# Side-chain swaps in an antibody Fv against a RelE/StbE toxin

A surface that mixes positive and negative charges with a few rings poses a matching problem. A binder must replace the water around each polar group it covers, while fitting closely against the nonpolar parts. Here that surface belongs to a type II toxin-antitoxin system mRNA interferase toxin of the RelE/StbE family, from Verrucomicrobiota. All structures are computed rather than measured, so every effect on binding is a prediction.

Target sequence: MSQATEIYSREFDSVFLKLPPRIRELVEAKIRDLGSHLADFPHRRLKGRSEYRLRAGDYRIIYEFDRARNILYLIAIGHRREVYR

Starting Fv: VH: EVQLQESGPSLVKPSQTLSLTCSVTGDSITEDYWSWIRKFPGNKLEYMGYIDTSGDTDYHPSLKSRISITRDTSKNQYYLQLNSVTTEDTATYYCARNGLDYWGQGTSVTVSS VL: DIVLTQSPATLSVTPGDSVSLSCRASQSIQDFLHWYQQKSHESPRLLIKYSSQLESGIPSRFSGSGSGTDFTLSINSVETEDFGMYFCQQSDDVPYTFGGGTKLEIK

The predicted pose of the binder on its target:
């Protein structure tokens, strides 16, 4: 499967760049895996919302995607107790 | 061509652990997500859970306390363990690639004293 | 869990008839609805993915439509090999869930 085009929000980047290096590596690996399986990935939708969440250790990545265009939108990231809006 | 084959016991006693093996050929289990699904008498299908490319798992909430999905990448196999079974766990068990496009032939498991 | 309700439970037809099978979701699942056929003593076979995308190797007499909550599998001119069970399945959220099935049987 081809890798999805990844589009990052400013909110995502501002938090991501402050994370410890080990956590950034884990997050990058999870996003790459999601982006290589976008159509068949077992997406977990946030209740009552259009966005999805991806677990990376104690962190959660909030995303949306366009399956037809193979695009992954990285919206937000944060600790599991703090990231939900 | 991806092929999956279930193996394991056809009869398990209540309170014991059900253990099944899925043998995969034509794909490496580290390259995809792999699932277990079961079909109860009466044609009800239930998605039980999956193991991802890194070996992490996620399970149906009703099974989370009793289920374990694991793998052995050197054998290209993944496994289902279901603890503390009851007669309500009697079903045909299928392994499948997580897109649910390739399924094993299924193995019938009866839980009975 | 997202509940999928299939109707009718049983559909009796003569080969050559055209039929439609219904699947309704308890909440919007966009187009994340897939259709399977299962014949006696066989594993489920994927027919249609994402509401309307015909899987490779599936005859063109099968088609799917719908989005949101209401979905339809259509079979144009049923053939004798088409009799069996049909299930819908959603992938909008985990756990994936299946409908209760429609049995397509010969009249």
């Amino acid at each position: 499967m081809s890798q999805a085009t990844e589009i990052y929000s400013r909110e995502f980047d501002s938090v991501f760049l402050k994370l410890p290096p080990r956590i950034r590596e884990l997050v990058e690996a999870k996003i790459r895996d999601l982006g290589s399986h976008l159509a068949d990935f077992p997406h977990r939708r946030l209740k009552g919302r259009s966005e999805y969440r991806l677990r990376a250790g104690d962190y959660r990545i909030i995303y949306e995607f366009d399956r037809a265009r193979n695009i992954l939108y990285l919206i937000a990231i944060g600790h599991r107790r703090e990231v939900y809006r | 061509e991806v092929q999956l084959q279930e193996s394991g016991p056809s009869l398990v006693k209540p309170s014991q652990t059900l253990s099944l093996t899925c043998s995969v050929t034509g794909d490496s289990i580290t390259e995809d997500y792999w699932s277990w699904i079961r079909k109860f008498p009466g044609n009800k299908l239930e998605y039980m859970g999956y193991i991802d490319t890194s070996g992490d798992t996620d399970y149906h909430p009703s099974l989370k306390s009793r289920i374990s999905i694991t793998r052995d990448t050197s054998k290209n196999q993944y496994y289902l363990q279901l603890n503390s079974v009851t007669t309500e766990d009697t079903a045909t068990y299928y392994c499948a690639r997580n897109g649910l496009d390739y399924w094993g032939q299924g193995t019938s498991v009866t839980v009975s004293s | 869990d997202i509940v999928l309700t299939q109707s009718p439970a049983t559909l009796s037809v003569t080969p050559g008839d055209s039929v439609s099978l219904s699947c309704r979701a308890s909440q919007s699942i966009q187009d994340f609805l897939h259709w399977y056929q299962q014949k006696s003593h066989e594993s489920p076979r994927l027919l249609i993915k994402y509401s309307s995308q015909l899987e490779s190797g599936i005859p063109s007499r099968f088609s799917g439509s719908g989005s949101g909550t209401d979905f339809t599998l259509s079979i144009n001119s049923v053939e004798t090999e088409d009799f069996g069970m049909y299930f819908c399945q959603q992938s909008d959220d985990v756990p994936y869930t299946f409908g209760g099935g429609t049995k397509l049987e010969i009249k």

Heavy- and light-chain residues carry the prefixes H: and L:, and target residues have none. Numbering is sequential along each chain and follows no antibody scheme. The site includes helical Lys30, Asp33 and Arg67, strand residues Tyr52, Arg55 and Phe65, and a loop stretch from His37 to Arg45. Each trial modifies the template, the best design so far, and is compared with it.

## Trial 1: H:Ser54→Ala

H:Ser54→Ala scores level with the template, which stays unchanged. The CDR-H2 serine only grazes Lys30, and alanine makes no stable target contact. Neighboring H:Thr53 also stops packing against Asp33. Neither that packing nor the serine hydroxyl appears to contribute much.

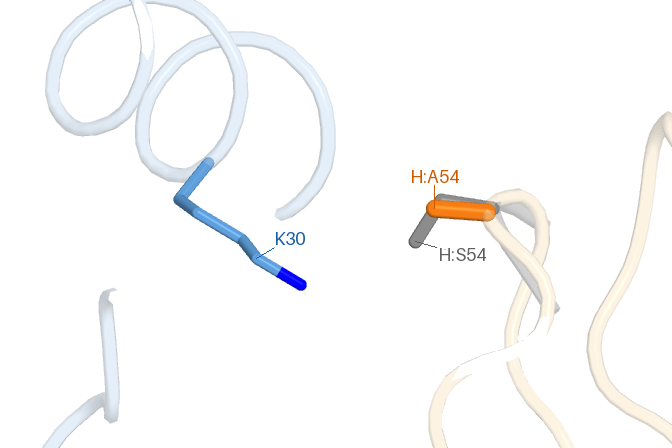
H:Ser54→Ala beside Lys30, with the old side chain gray, the new one orange and target residues blue, as in all close-ups. Dashes in these pictures mark polar contacts in a single prediction; the discussion ignores those that don't recur across predictions.

## Trial 2: L:Ser28→Ile

With L:Ser28→Ile, the design scores about the same and the template is retained. A backbone hydrogen bond links this CDR-L1 serine to Arg45, whereas isoleucine has no lasting contact. The bond seems dispensable, and the added hydrocarbon finds nothing to cover.

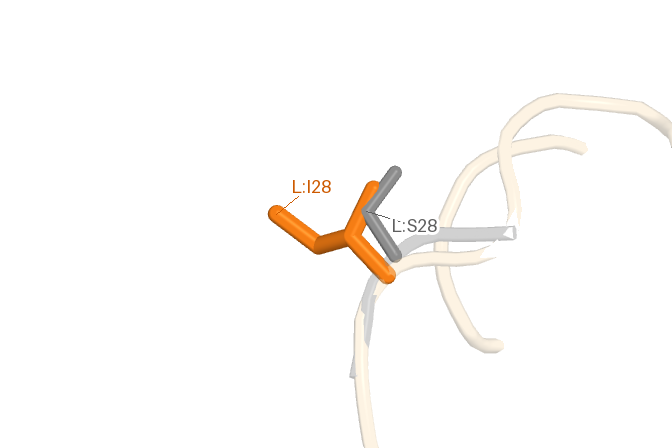
L:Ser28→Ile, with no target residue near enough to be drawn.

## Trial 3: L:Tyr96→Asn

L:Tyr96→Asn scores below the template and is discarded. The CDR-L3 tyrosine lies against Pro42, but the shorter asparagine loses touch with the target. L:Val94 also loses its Pro42 packing and its backbone hydrogen bond to His43, while L:Tyr50 gains packing on Ala39. The tyrosine may therefore help seat the surrounding loop as well as cover the proline.

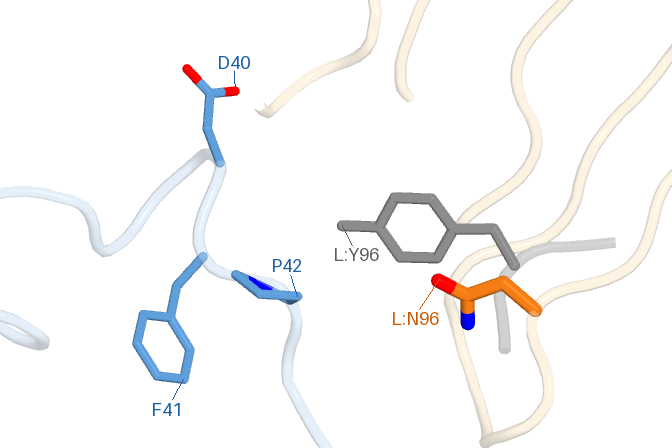
L:Tyr96→Asn with Asp40, Phe41 and Pro42.

## Trial 4: L:Asp92→Glu

L:Asp92→Glu scores on a par with the template and is not adopted. Both acids at this CDR-L3 position pack against Arg45, form a salt bridge with it and hydrogen-bond to Tyr52. The site evidently accommodates an extra methylene when the carboxylate is preserved.

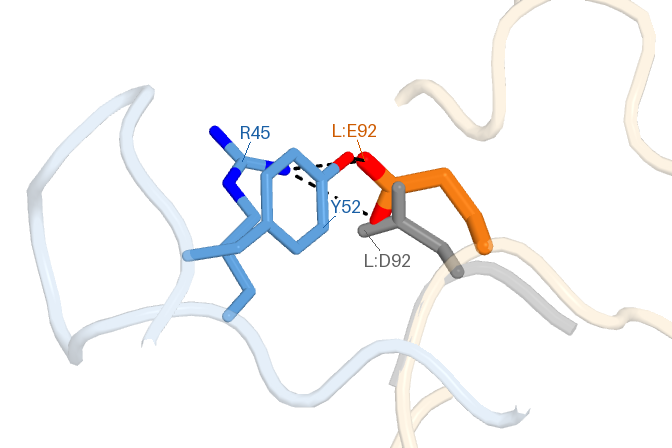
L:Asp92→Glu with Arg45 and Tyr52.

## Trial 5: H:Tyr50→Trp

The H:Tyr50→Trp variant scores below the template and is dropped. Tyrosine packs against Pro42 from CDR-H2, but the tryptophan variant has no reliably modeled binding pose. The larger indole may fit poorly beside the proline, although its actual contacts cannot be judged.

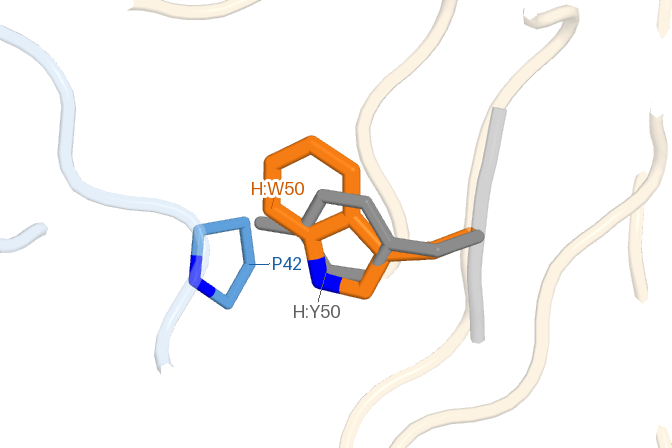
H:Tyr50→Trp beside Pro42.

## Trial 6: H:Ser54→Gly

H:Ser54→Gly scores much like the template, which remains in place. The faint contact with Lys30 disappears, as it does with alanine. Together, these swaps suggest that this position needs no side chain to support the interface.

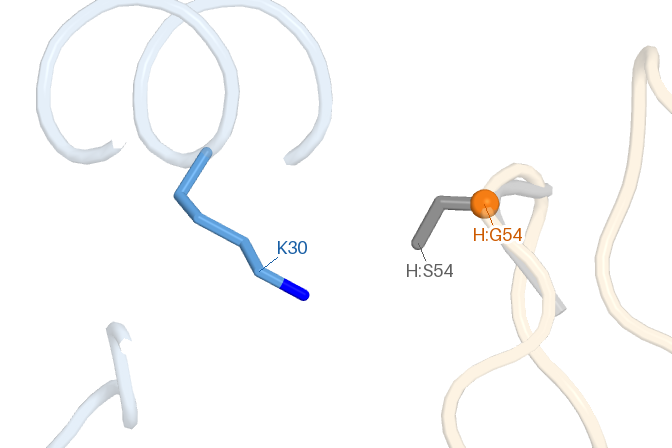
H:Ser54→Gly beside Lys30.

## Trial 7: L:Asp31→Trp

L:Asp31→Trp scores far below the template and is rejected. The CDR-L1 aspartate forms a salt bridge with Arg67, which a neutral indole cannot reproduce. The variant's placement on the target is uncertain, so lost charge and added bulk both remain possible causes.

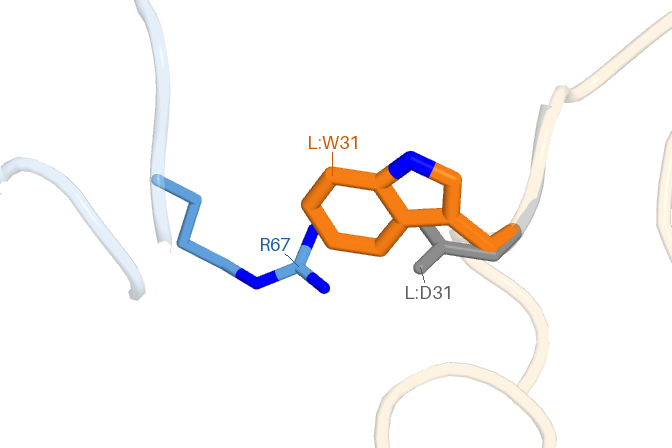
L:Asp31→Trp near Arg67, with the variant superimposed on the earlier design's pose.

## Trial 8: H:Tyr33→Asp

After H:Tyr33→Asp, the design scores far below the template and is set aside. This CDR-H1 tyrosine hydrogen-bonds to target Asp33 and packs against Asp33, Phe41 and Pro42. No dependable pose emerges for the variant. Aspartate probably fails both by removing the ring and by bringing negative charge toward a target carboxylate.

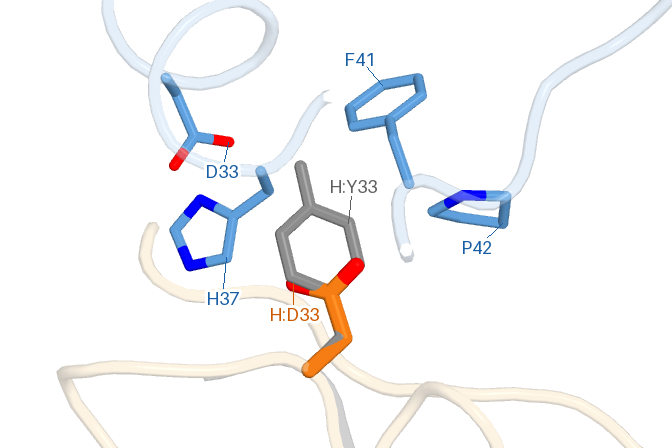
H:Tyr33→Asp, overlaid on the earlier design's pose, with target Asp33, His37, Phe41 and Pro42.

## Trial 9: H:Asp32→Gln/L:Val94→Ile

H:Asp32→Gln/L:Val94→Ile scores above the template and replaces it. In CDR-H1, glutamine only brushes His37, as aspartate does. In CDR-L3, isoleucine keeps valine's Arg44 packing and backbone bond to His43, but lacks its Pro42 contact in this model. Removing a charge or enlarging a nonpolar side chain could help, but the contacts do not explain the gain, and neither swap is tested alone.

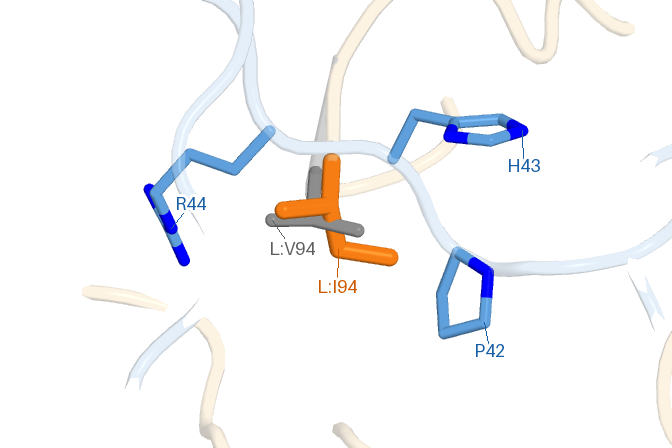
L:Val94→Ile with Pro42, His43 and Arg44.

## Trial 10: L:Phe32→His

L:Phe32→His scores above the template and is carried forward with the previous pair. Both rings pack against Phe65 from CDR-L1. The smaller, more polar imidazole may better suit a patch bordered by Tyr52 and Arg67, though no new contact accounts for the improvement.

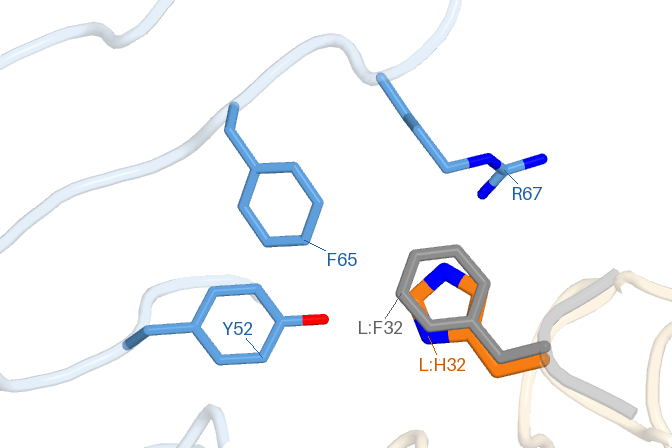
L:Phe32→His with Tyr52, Phe65 and Arg67.

## Trial 11: H:Thr57→Ile/L:Tyr50→Val

The pair H:Thr57→Ile/L:Tyr50→Val scores far below the template and is not kept. In CDR-H2, a marginal contact with Arg55 becomes a hydrogen bond from the isoleucine backbone. In CDR-L2, valine still packs against Arg67 but loses tyrosine's hydrogen bond to the Ala39 backbone. Loss of the tyrosine is a plausible cause, but the paired swaps cannot be separated.

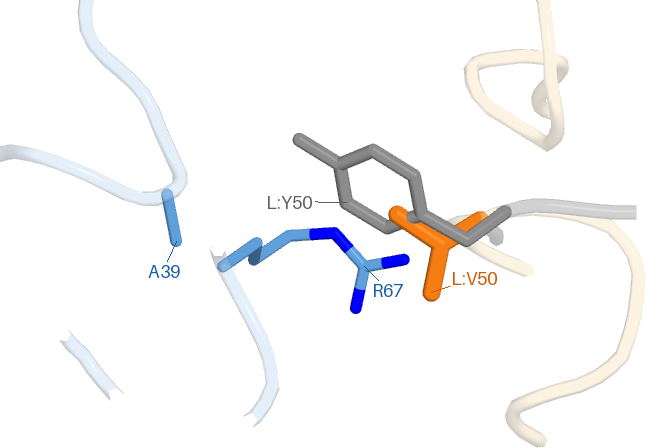
L:Tyr50→Val with Ala39 and Arg67.

## Trial 12: H:Tyr33→Ala/L:Asp31→Ser

H:Tyr33→Ala/L:Asp31→Ser scores far below the template, which is retained. Alanine gives up the hydrogen bond to target Asp33 and the packing on Asp33, His37, Phe41 and Pro42. Serine gives up the Arg67 salt bridge, and neither new residue holds a stable contact. The individual costs are unknown, but the result agrees with trials 7 and 8 without introducing bulk or a repelling charge.

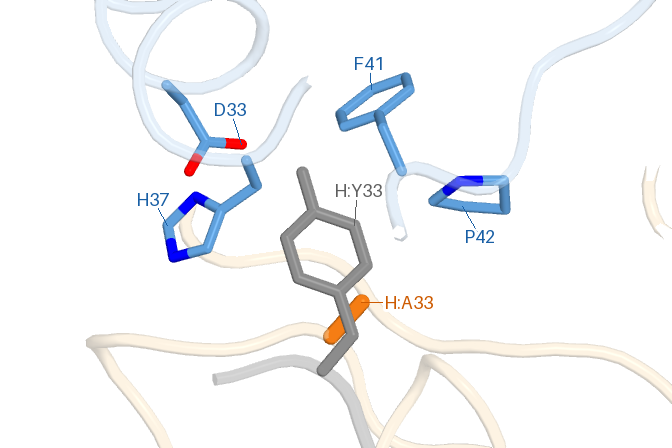
H:Tyr33→Ala with target Asp33, His37, Phe41 and Pro42.

## Trial 13: L:Tyr96→Phe

With L:Tyr96→Phe, the design scores far below the template and is discarded. Phenylalanine still packs against Pro42, so the target contacts leave the drop unexplained. Like asparagine, it lacks the phenolic hydroxyl, which might organize nearby water or the Fv's own loops.

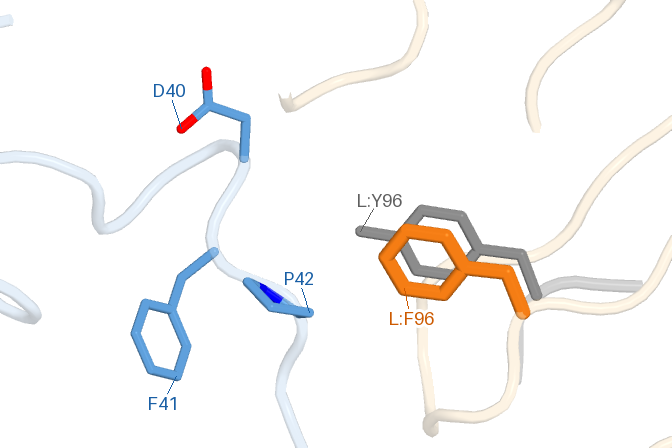
L:Tyr96→Phe with Asp40, Phe41 and Pro42.

## Trial 14: H:Gly99→Asp

H:Gly99→Asp scores below the template and is not adopted. The CDR-H3 glycine hardly reaches Asp40, whereas aspartate presses against it and brings like charges together. H:Asn98 loses its hydrogen bond to the Asp40 backbone, and L:Ile94 loses a Pro42 contact present in the current template. Repulsion is a likely cause, perhaps compounded by the loss of glycine's flexibility.

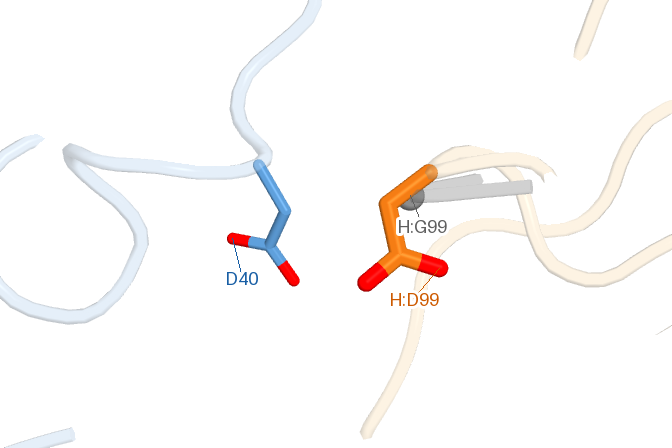
H:Gly99→Asp beside Asp40.

## Trial 15: H:Asn98→Ile

H:Asn98→Ile scores above the template and succeeds it. This CDR-H3 position exchanges a hydrogen bond to the Asp40 backbone for packing against Asp40 and Pro42. H:Glu31 also loses its backbone bond to His37, and H:Tyr33 its packing there. Nonpolar coverage of the proline region appears to outweigh these losses.

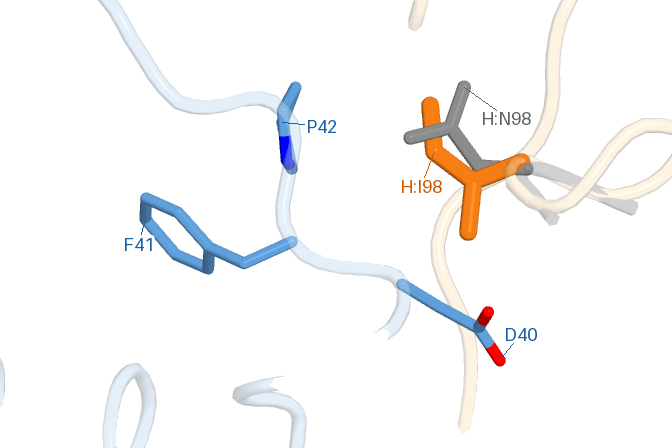
H:Asn98→Ile with Asp40, Phe41 and Pro42.

## Final design

The best design carries H:Asp32→Gln/H:Asn98→Ile/L:Phe32→His/L:Val94→Ile. It scores far above the starting Fv, and its interface is predicted with confidence.

Final Fv: VH: EVQLQESGPSLVKPSQTLSLTCSVTGDSITEQYWSWIRKFPGNKLEYMGYIDTSGDTDYHPSLKSRISITRDTSKNQYYLQLNSVTTEDTATYYCARIGLDYWGQGTSVTVSS VL: DIVLTQSPATLSVTPGDSVSLSCRASQSIQDHLHWYQQKSHESPRLLIKYSSQLESGIPSRFSGSGSGTDFTLSINSVETEDFGMYFCQQSDDIPYTFGGGTKLEIK

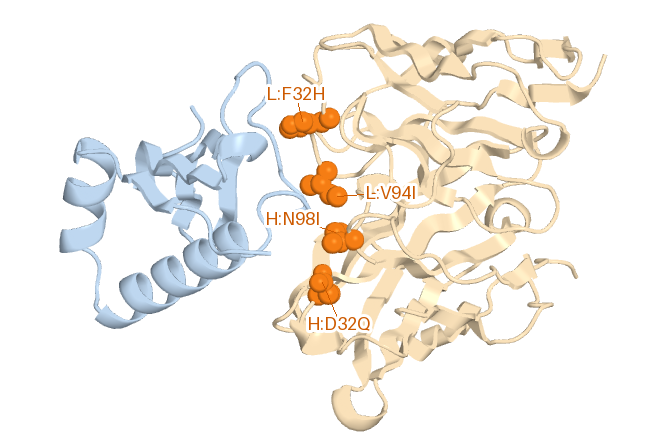
The final complex, with the target pale blue, the binder pale orange and side chains that differ from the start shown as orange spheres.

## What the predictions favor

The predictions favor close packing around Pro42, supplied by tyrosine at H:33 and H:50 and isoleucine at H:98 and L:94, although the last is tested only in a pair. H:Tyr33 also hydrogen-bonds to target Asp33. Tyrosine is preferred at L:96 even though it makes no stable target contact in the final model. Against Phe65, histidine at L:32 is favored over phenylalanine.

Around this center, the models pair opposite charges. L:Asp31 meets Arg67, and either acid at L:92 serves Arg45. The final model also pairs H:Asp56 with Lys30, H:Asp58 with Arg44 and framework L:Lys49 with Asp40, though none of these is tested. L:Tyr50, which reaches the Ala39 backbone, is probably worth keeping, while H:54 and L:28 tolerate the swaps tried.

The changes to avoid are acids facing Asp33 or Asp40, tryptophan at H:50 or L:31, and loss of the tyrosine at H:33 or L:96, even to phenylalanine at the latter.